# Fitting a helical minibinder to Rpo11

A surface that mixes hydrocarbon with hydroxyls and charges poses a chemical problem: a binder has to cover the greasy parts while compensating any polar group it takes out of water. Here that surface spans the helices and strands of Rpo11, a DNA-directed RNA polymerase subunit from Methanomassiliicoccales. All structures and outcomes below are computed predictions for the interface, not measurements.

Target sequence: MEIHLVEKTEKTIKISFKEPDSTLIMPILDELDKNKDVKIVRYVDSHPELVEPMLIVEMREGSPVDAVKEAAMAVSQFFSAVETA

Starting minibinder, 93 residues: SEKAKYRKHFRIIKIAGLRRILEWMREIREANKEANGEEEEDEVIEEEEKELEGENEPITQEEINKSVDVAIEYFKKTGKIPPKKLPILKGLQ

This is the structural model for those sequences.
Amino acid sequence: MEIHLVEKTEKTIKISFKEPDSTLIMPILDELDKNKDVKIVRYVDSHPELVEPMLIVEMREGSPVDAVKEAAMAVSQFFSAVETA
Amino acid sequence: SEKAKYRKHFRIIKIAGLRRILEWMREIREANKEANGEEEEDEVIEEEEKELEGENEPITQEEINKSVDVAIEYFKKTGKIPPKKLPILKGLQ
Repeated sequence: MEIHLVEKTEKTIKISFKEPDSTLIMPILDELDKNKDVKIVRYVDSHPELVEPMLIVEMREGSPVDAVKEAAMAVSQFFSAVETA
Repeated sequence: SEKAKYRKHFRIIKIAGLRRILEWMREIREANKEANGEEEEDEVIEEEEKELEGENEPITQEEINKSVDVAIEYFKKTGKIPPKKLPILKGLQ
């Protein structure tokens, strides 16, 4: 999976994906949906053969890059906490 | 002990999931570096690298798929609902 930063502003980040891996993207979307500082999270995947899928994050407050990092951390904590005993 | 056989599969799930997330975070860091021209230290990446320290063995997709199936069976056996993030590791293809 190849990631390209299409747009980055103070409150908005747009990331396109070449050959997206839903095993990475779907958990991240789920965590961003839960984040109260995130105003809009959208994953556009209508026609991946013609237009690369895109993740769009618009913030109410704070940095969109930080919100994406926090979402990734939440997913990693889930995998770390999977019961092993 | 029965828990011991499940522990191997949970470890595979943990490592596979962490590797995928770390790869994703590194790609985001690289893209952000290109946009800003500066490299920023990322505590989240460092923490995840610590958890993967010493875990260098390759894990095949077949091993991941089997371990996910075993973990789902464990949750069903113990009266728990399997977490929805778990099947995502199989790629859903």

The binder's helix 1 runs from target V82 and E83 across to the strands around target I3. Helix 2 lies beside target M73, S76 and S80, and helix 4 meets target P27, F78 and F79. Each round is built on the running best, initially this starting design.

## Along the target's helices

Round 1 makes F10→M, R20→D and I21→T, and the predicted verdict is an equivalent binder. M10 still covers target V82 and E83. D20 gives up the salt bridge to target D21 and the hydrogen bond to target T23, while T21 shifts from target A72 toward L24 and S76. Extra packing by binder W24 may offset the losses. The starting design stays.

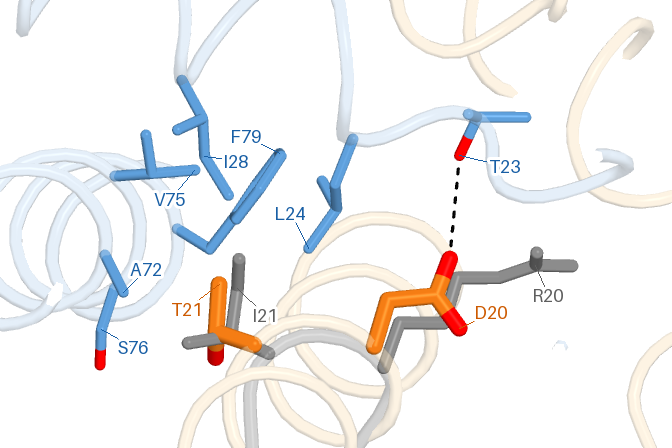
I21→T and R20→D near target T23, L24 and V75, with old side chains gray, new ones orange and target residues blue. These views use one predicted model apiece and draw its polar contacts as dashes; the text follows the consensus of the predictions, so the two can differ.

The F10→T, I21→M, L89→I variant of round 2 shows far poorer predicted binding. The original side chains cover target V82, A72 and F79, respectively, but the variant cannot be placed reliably, so contacts offer no explanation.

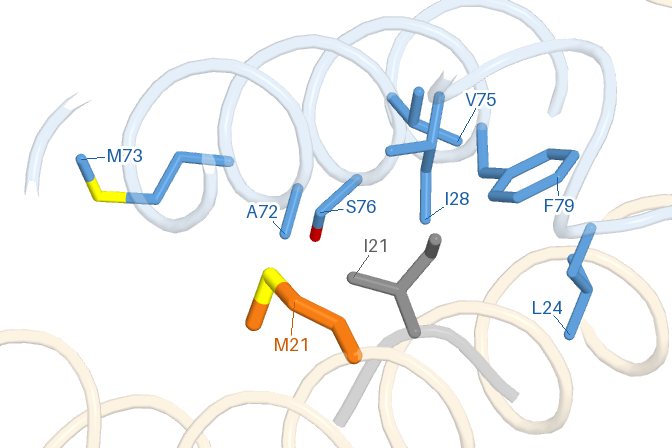
I21→M near target L24, A72 and V75.

In round 3, L18→Y, E27→L and L89→Y yield a binder expected to grip less firmly than the running best. The replaced residues rest against target S76, I3 and F79, respectively. Where their successors sit is too uncertain to interpret.

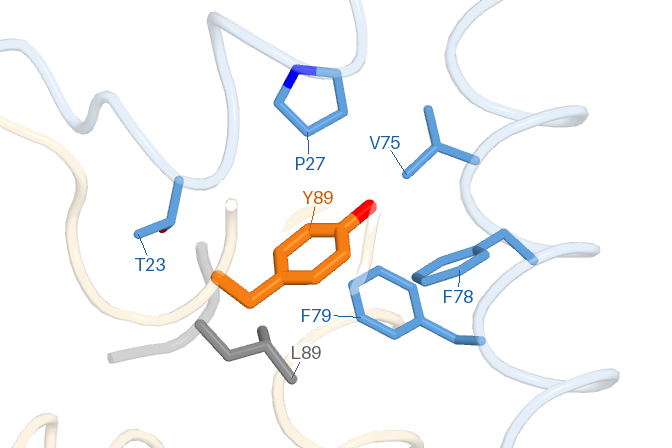
L89→Y near target P27, F78 and F79.

Round 4 pairs I28→L with E48→I, and the computed verdict is a greatly improved binder. On helix 1, residue 28 moves its contact from target I3 to V68, and binder A31 now meets target I3. On helix 2, isoleucine packs against target S76, where glutamate made a hydrogen bond. Leucine may fit better, and isoleucine may spare the cost of partly burying a charge. Both changes are carried forward.

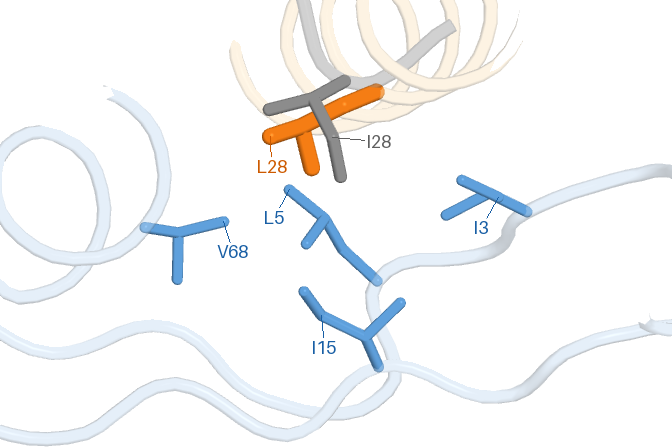
I28→L among target I3, L5, I15 and V68.

## Around target F79

With D42→Q and L89→Y, round 5 shows much weaker modelled binding. The binder's loop loses its salt bridge to target K69, and Q42 finds no lasting partner. Y89 keeps target F79 and adds target P27. Either the missing charge or the bulky, hydroxyl-bearing ring could be responsible.

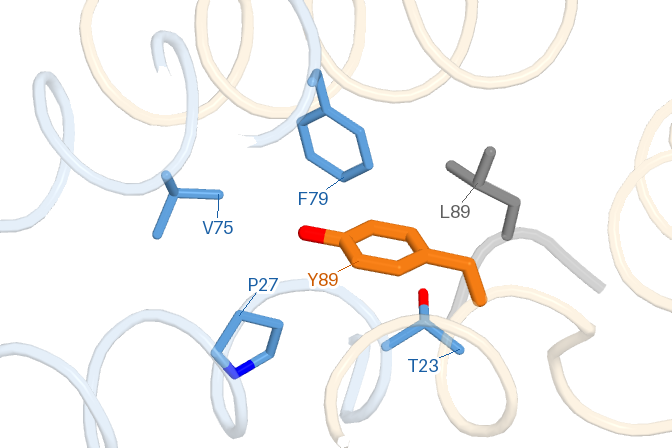
L89→Y beside target T23, P27 and F79.

Round 6 combines K14→N, I88→T and L89→F, and the predicted grip is far looser. N14 makes hydrogen bonds to target S80 and E83, and F89 stays on target F79. T88, however, only grazes target T23 and P27, whereas isoleucine covered target P27 and F79. The new hydrogen bonds, which compete with water, may not repay that lost packing.

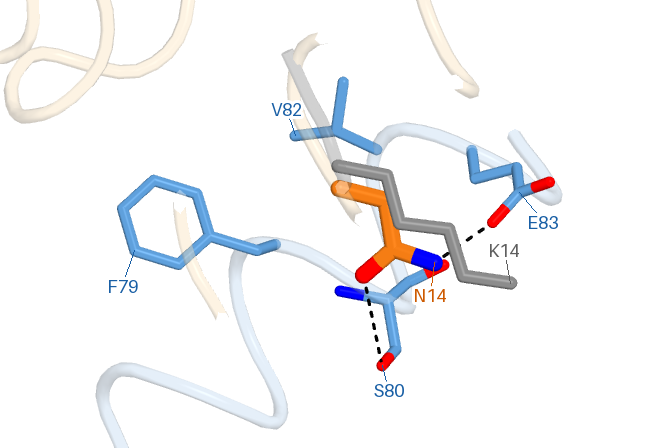
K14→N beside target F79, S80 and E83.

Round 7 puts G17→W and N32→Y into helix 1, and the prediction is an impaired binder. Glycine scarcely reaches target F79, while tryptophan spreads across both target helices, including L24, P27, V75 and F79. Y32 replaces a hydrogen bond to target K8 with packing. Binder I13, R20 and I21 all lose contacts, suggesting that the added bulk displaces its neighbours.

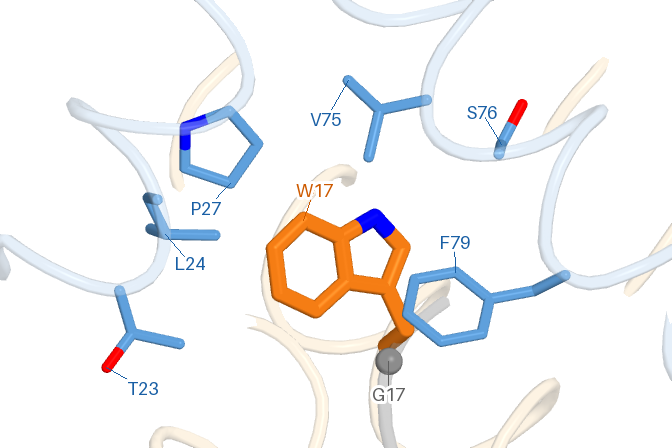
G17→W among target L24, P27, V75 and F79.

Round 8's variant, K14→T, I21→H and I48→Y, shows far poorer computed binding. In the running best, K14 lies on target F79 and S80, I21 on target L24, A72 and V75, and I48 on target S76. Polar histidine may suit its greasy surroundings badly, but there is no dependable model of the complex to check.

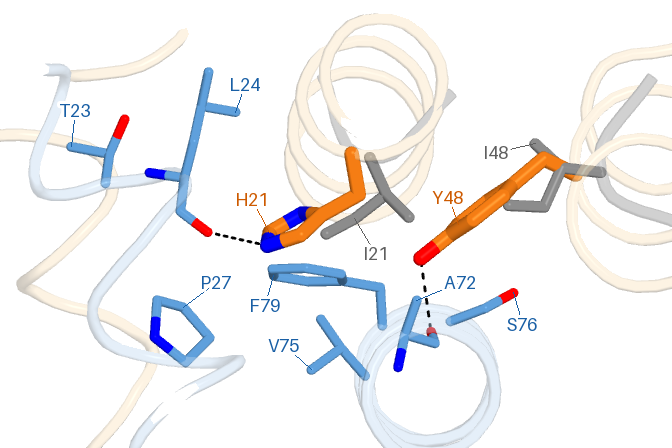
I21→H and I48→Y near target L24, A72, V75 and S76.

In round 9, I48→L, L86→F and I88→V give a binder expected to hold about as firmly as the running best. L48 only brushes target S76, F86 extends from target F78 to V82, and V88 keeps target P27 while trading F79 for T23 and L24. These hydrophobic exchanges appear to balance, and none is kept.

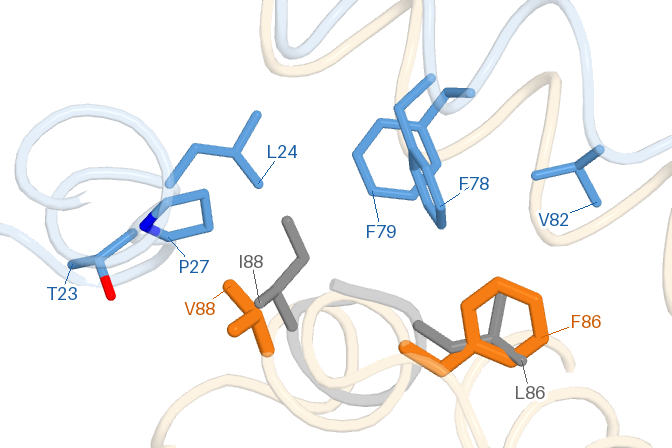
I88→V and L86→F near target T23, P27, F78 and V82.

## The target's strands and the length of helix 1

Round 10 makes F10→R, L28→F and A31→W, and the modelled verdict is an improved binder. R10 retains packing on target V82 and E83 and adds hydrogen bonds to their backbone. Where leucine met only target V68, F28 also reaches target I3, I13, I15 and V65, a hydrophobic pocket between strands and helix. W31 extends alanine's contact with target I3 and H4 into the same region. The credit cannot be divided, and all three go forward.

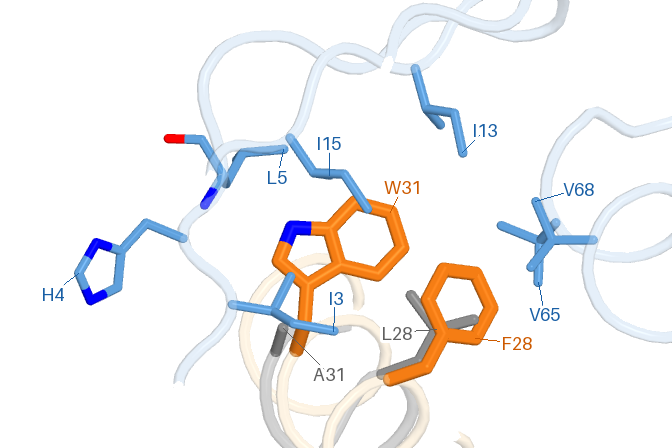
A31→W and L28→F against target I3, I13, I15, V65 and V68.

The I21→L, W31→A, K80→A variant of round 11 shows better predicted binding. L21 keeps target L24, A72 and S76 and adds V75, perhaps because its branching suits the groove between the helices. A31 retreats to target I3 and H4, and A80, in a loop, touches target A85 as lysine did. The tryptophan's broad contact is evidently dispensable in this combination, which becomes the running best.

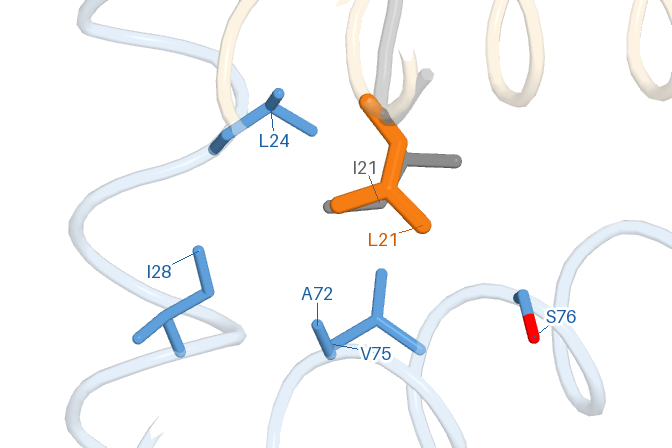
I21→L among target L24, A72, V75 and S76.

Round 12 brings R10→F, F28→L and E34→K, yielding a binder predicted to grip less firmly. F10 cannot make arginine's hydrogen bond to the backbone of target E83, and L28 withdraws from the pocket to target I3. Residue 34 has no persistent target contact in either form, so the two reversions are the likelier causes.

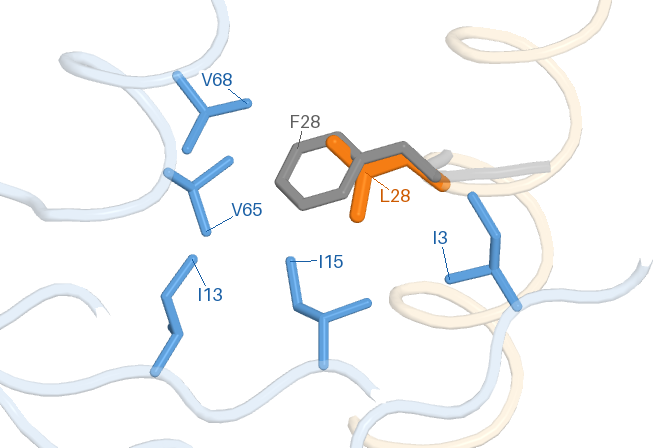
F28→L near target I3, I13, I15, V65 and V68.

For round 13, E27→Y with E40→D, the computed verdict is a severely impaired binder. Y27 keeps target M1 and I3 and adds a hydrogen bond to the M1 backbone, while loop residue 40 skims target K69 either way. These local contacts do not explain the drop, although binder L21 and W24 both lose target L24, hinting at a shifted helix.

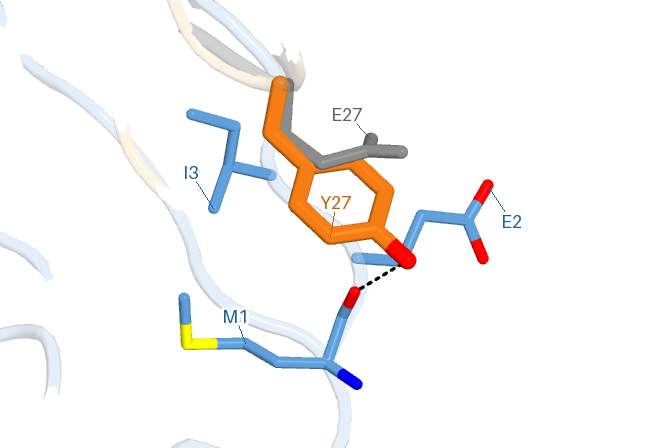
E27→Y beside target M1, E2 and I3.

## The rim and the pocket

Round 14, with K14→R, E40→D and I88→P, shows much poorer modelled binding. Arginine stays on target F79 and S80 but, despite its charge, loses lysine's salt bridge to target E83. D40 remains at the fringe of target K69. P88 trades target F78 and F79 for T23 and, lacking a backbone NH, may also distort helix 4.

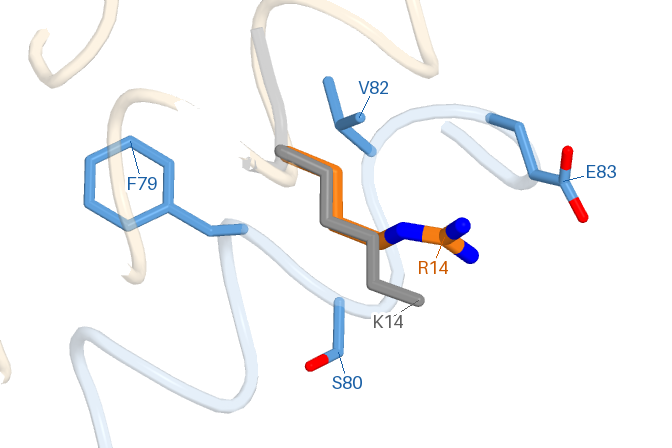
K14→R beside target F79, S80 and E83.

In round 15, F28→V, I48→S and E51→H leave a far weaker predicted grip. Valine falls short of the pocket and just grazes target I3. On helix 2, S48 swaps packing for a hydrogen bond to target S76, while H51 makes the opposite swap at target S80. Lost hydrophobic burial is a plausible cause.

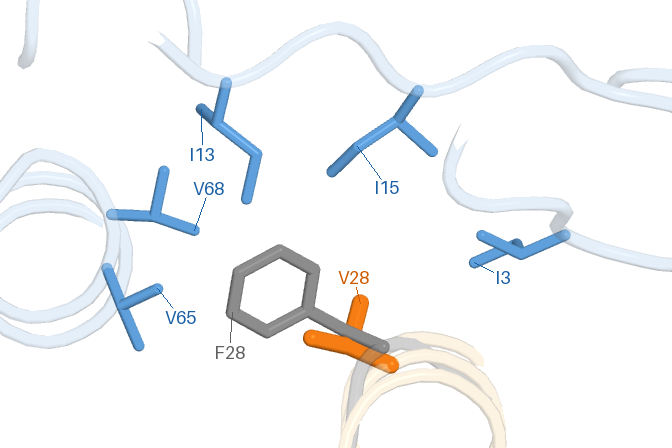
F28→V near target I3, I13, I15, V65 and V68.

Round 16 makes R20→K, F28→N and A35→L, and the prediction is a greatly impaired binder. K20 exchanges a hydrogen bond to target T23 for a salt bridge to target D21, and L35 settles on target L5 and K8, which alanine hardly reached. Small, polar N28 only brushes target I3 and I15, and the vacated pocket probably outweighs those additions.

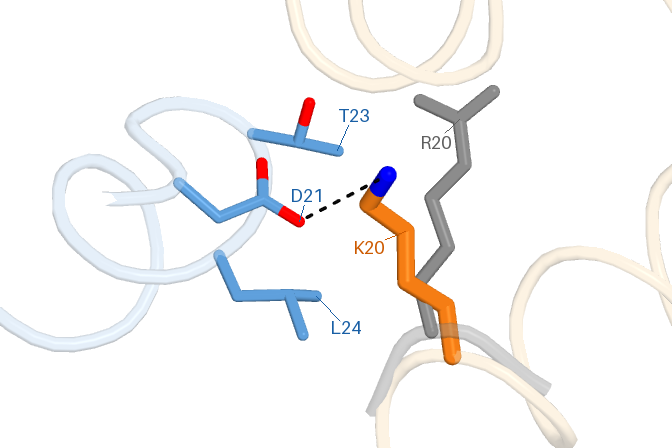
R20→K beside target D21, T23 and L24.

The I81→L, L89→W variant of round 17 shows far poorer computed binding. W89 adds target V82 to leucine's contact with F78, but loop residue 81 lets go of target F78 and A85. Binder F75 also loses target V82 and A85, so the pair seems to unseat the packing around the target's C-terminus.

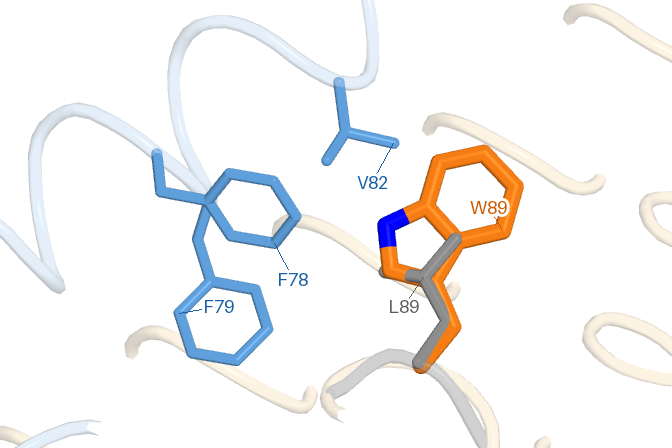
L89→W beside target F78, F79 and V82.

In round 18, G17→L and F28→I yield a binder expected to hold much less firmly. L17 packs against target F79, which glycine hardly met, while I28 leaves the pocket for target I3. Binder L21 loses target A72 and binder W24 loses target V68, consistent with crowding at one position, underfilling at the other, or both.

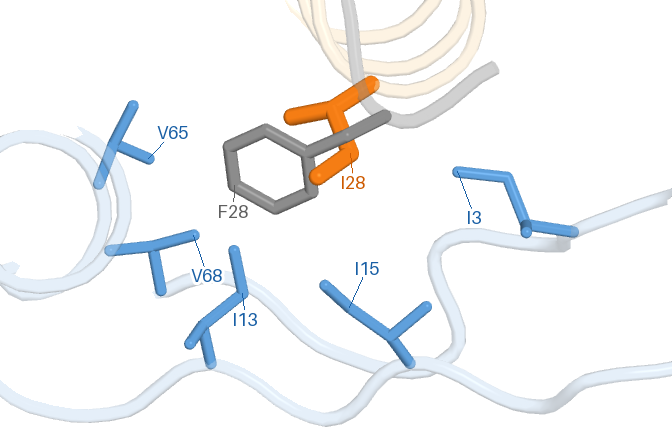
F28→I near target I3, I13, I15, V65 and V68.

## The whole interface

The best design of the series is that of round 11. It differs from the start by F10→R, I21→L, I28→F, E48→I and K80→A, and is predicted to bind far better, with a confidently modelled interface.

Its sequence: SEKAKYRKHRRIIKIAGLRRLLEWMREFREANKEANGEEEEDEVIEEIEKELEGENEPITQEEINKSVDVAIEYFKKTGAIPPKKLPILKGLQ

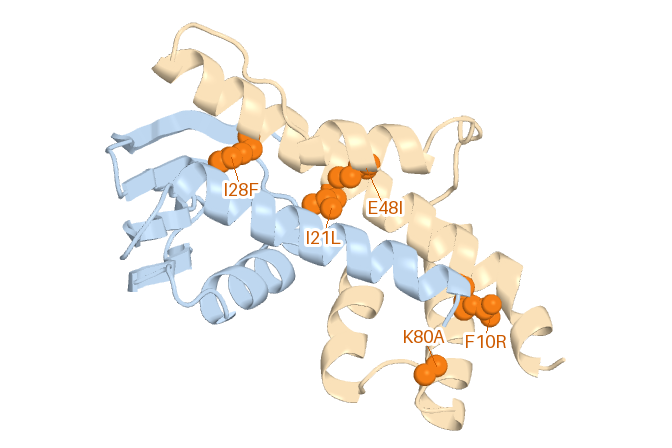
The whole final complex, with the target pale blue, the binder pale orange and side chains that differ from the start as orange spheres.

The predictions favor a hydrophobic ridge along binder helix 1: leucine at 21 between the target's helices, the never-varied tryptophan at 24, and phenylalanine at 28 in the pocket of target I13, I15, V65 and V68. They also favor aliphatic side chains at binder 48, against target S76, and at binder 81, 88 and 89, around target F78. At the rim, the preferred design has binder R10 bonding to the backbone of target E83, binder K14 pairing with its carboxylate, and binder D42 beside target K69.

Because every round changes several residues, these preferences are inferences, as are the cautions. The predictions disfavor enlarging binder G17, replacing binder K14, shrinking binder F28, or putting an aromatic ring at binder 89. Extra contacts alone are a poor guide, since several variants add them while their neighbours lose packing and predicted binding falls.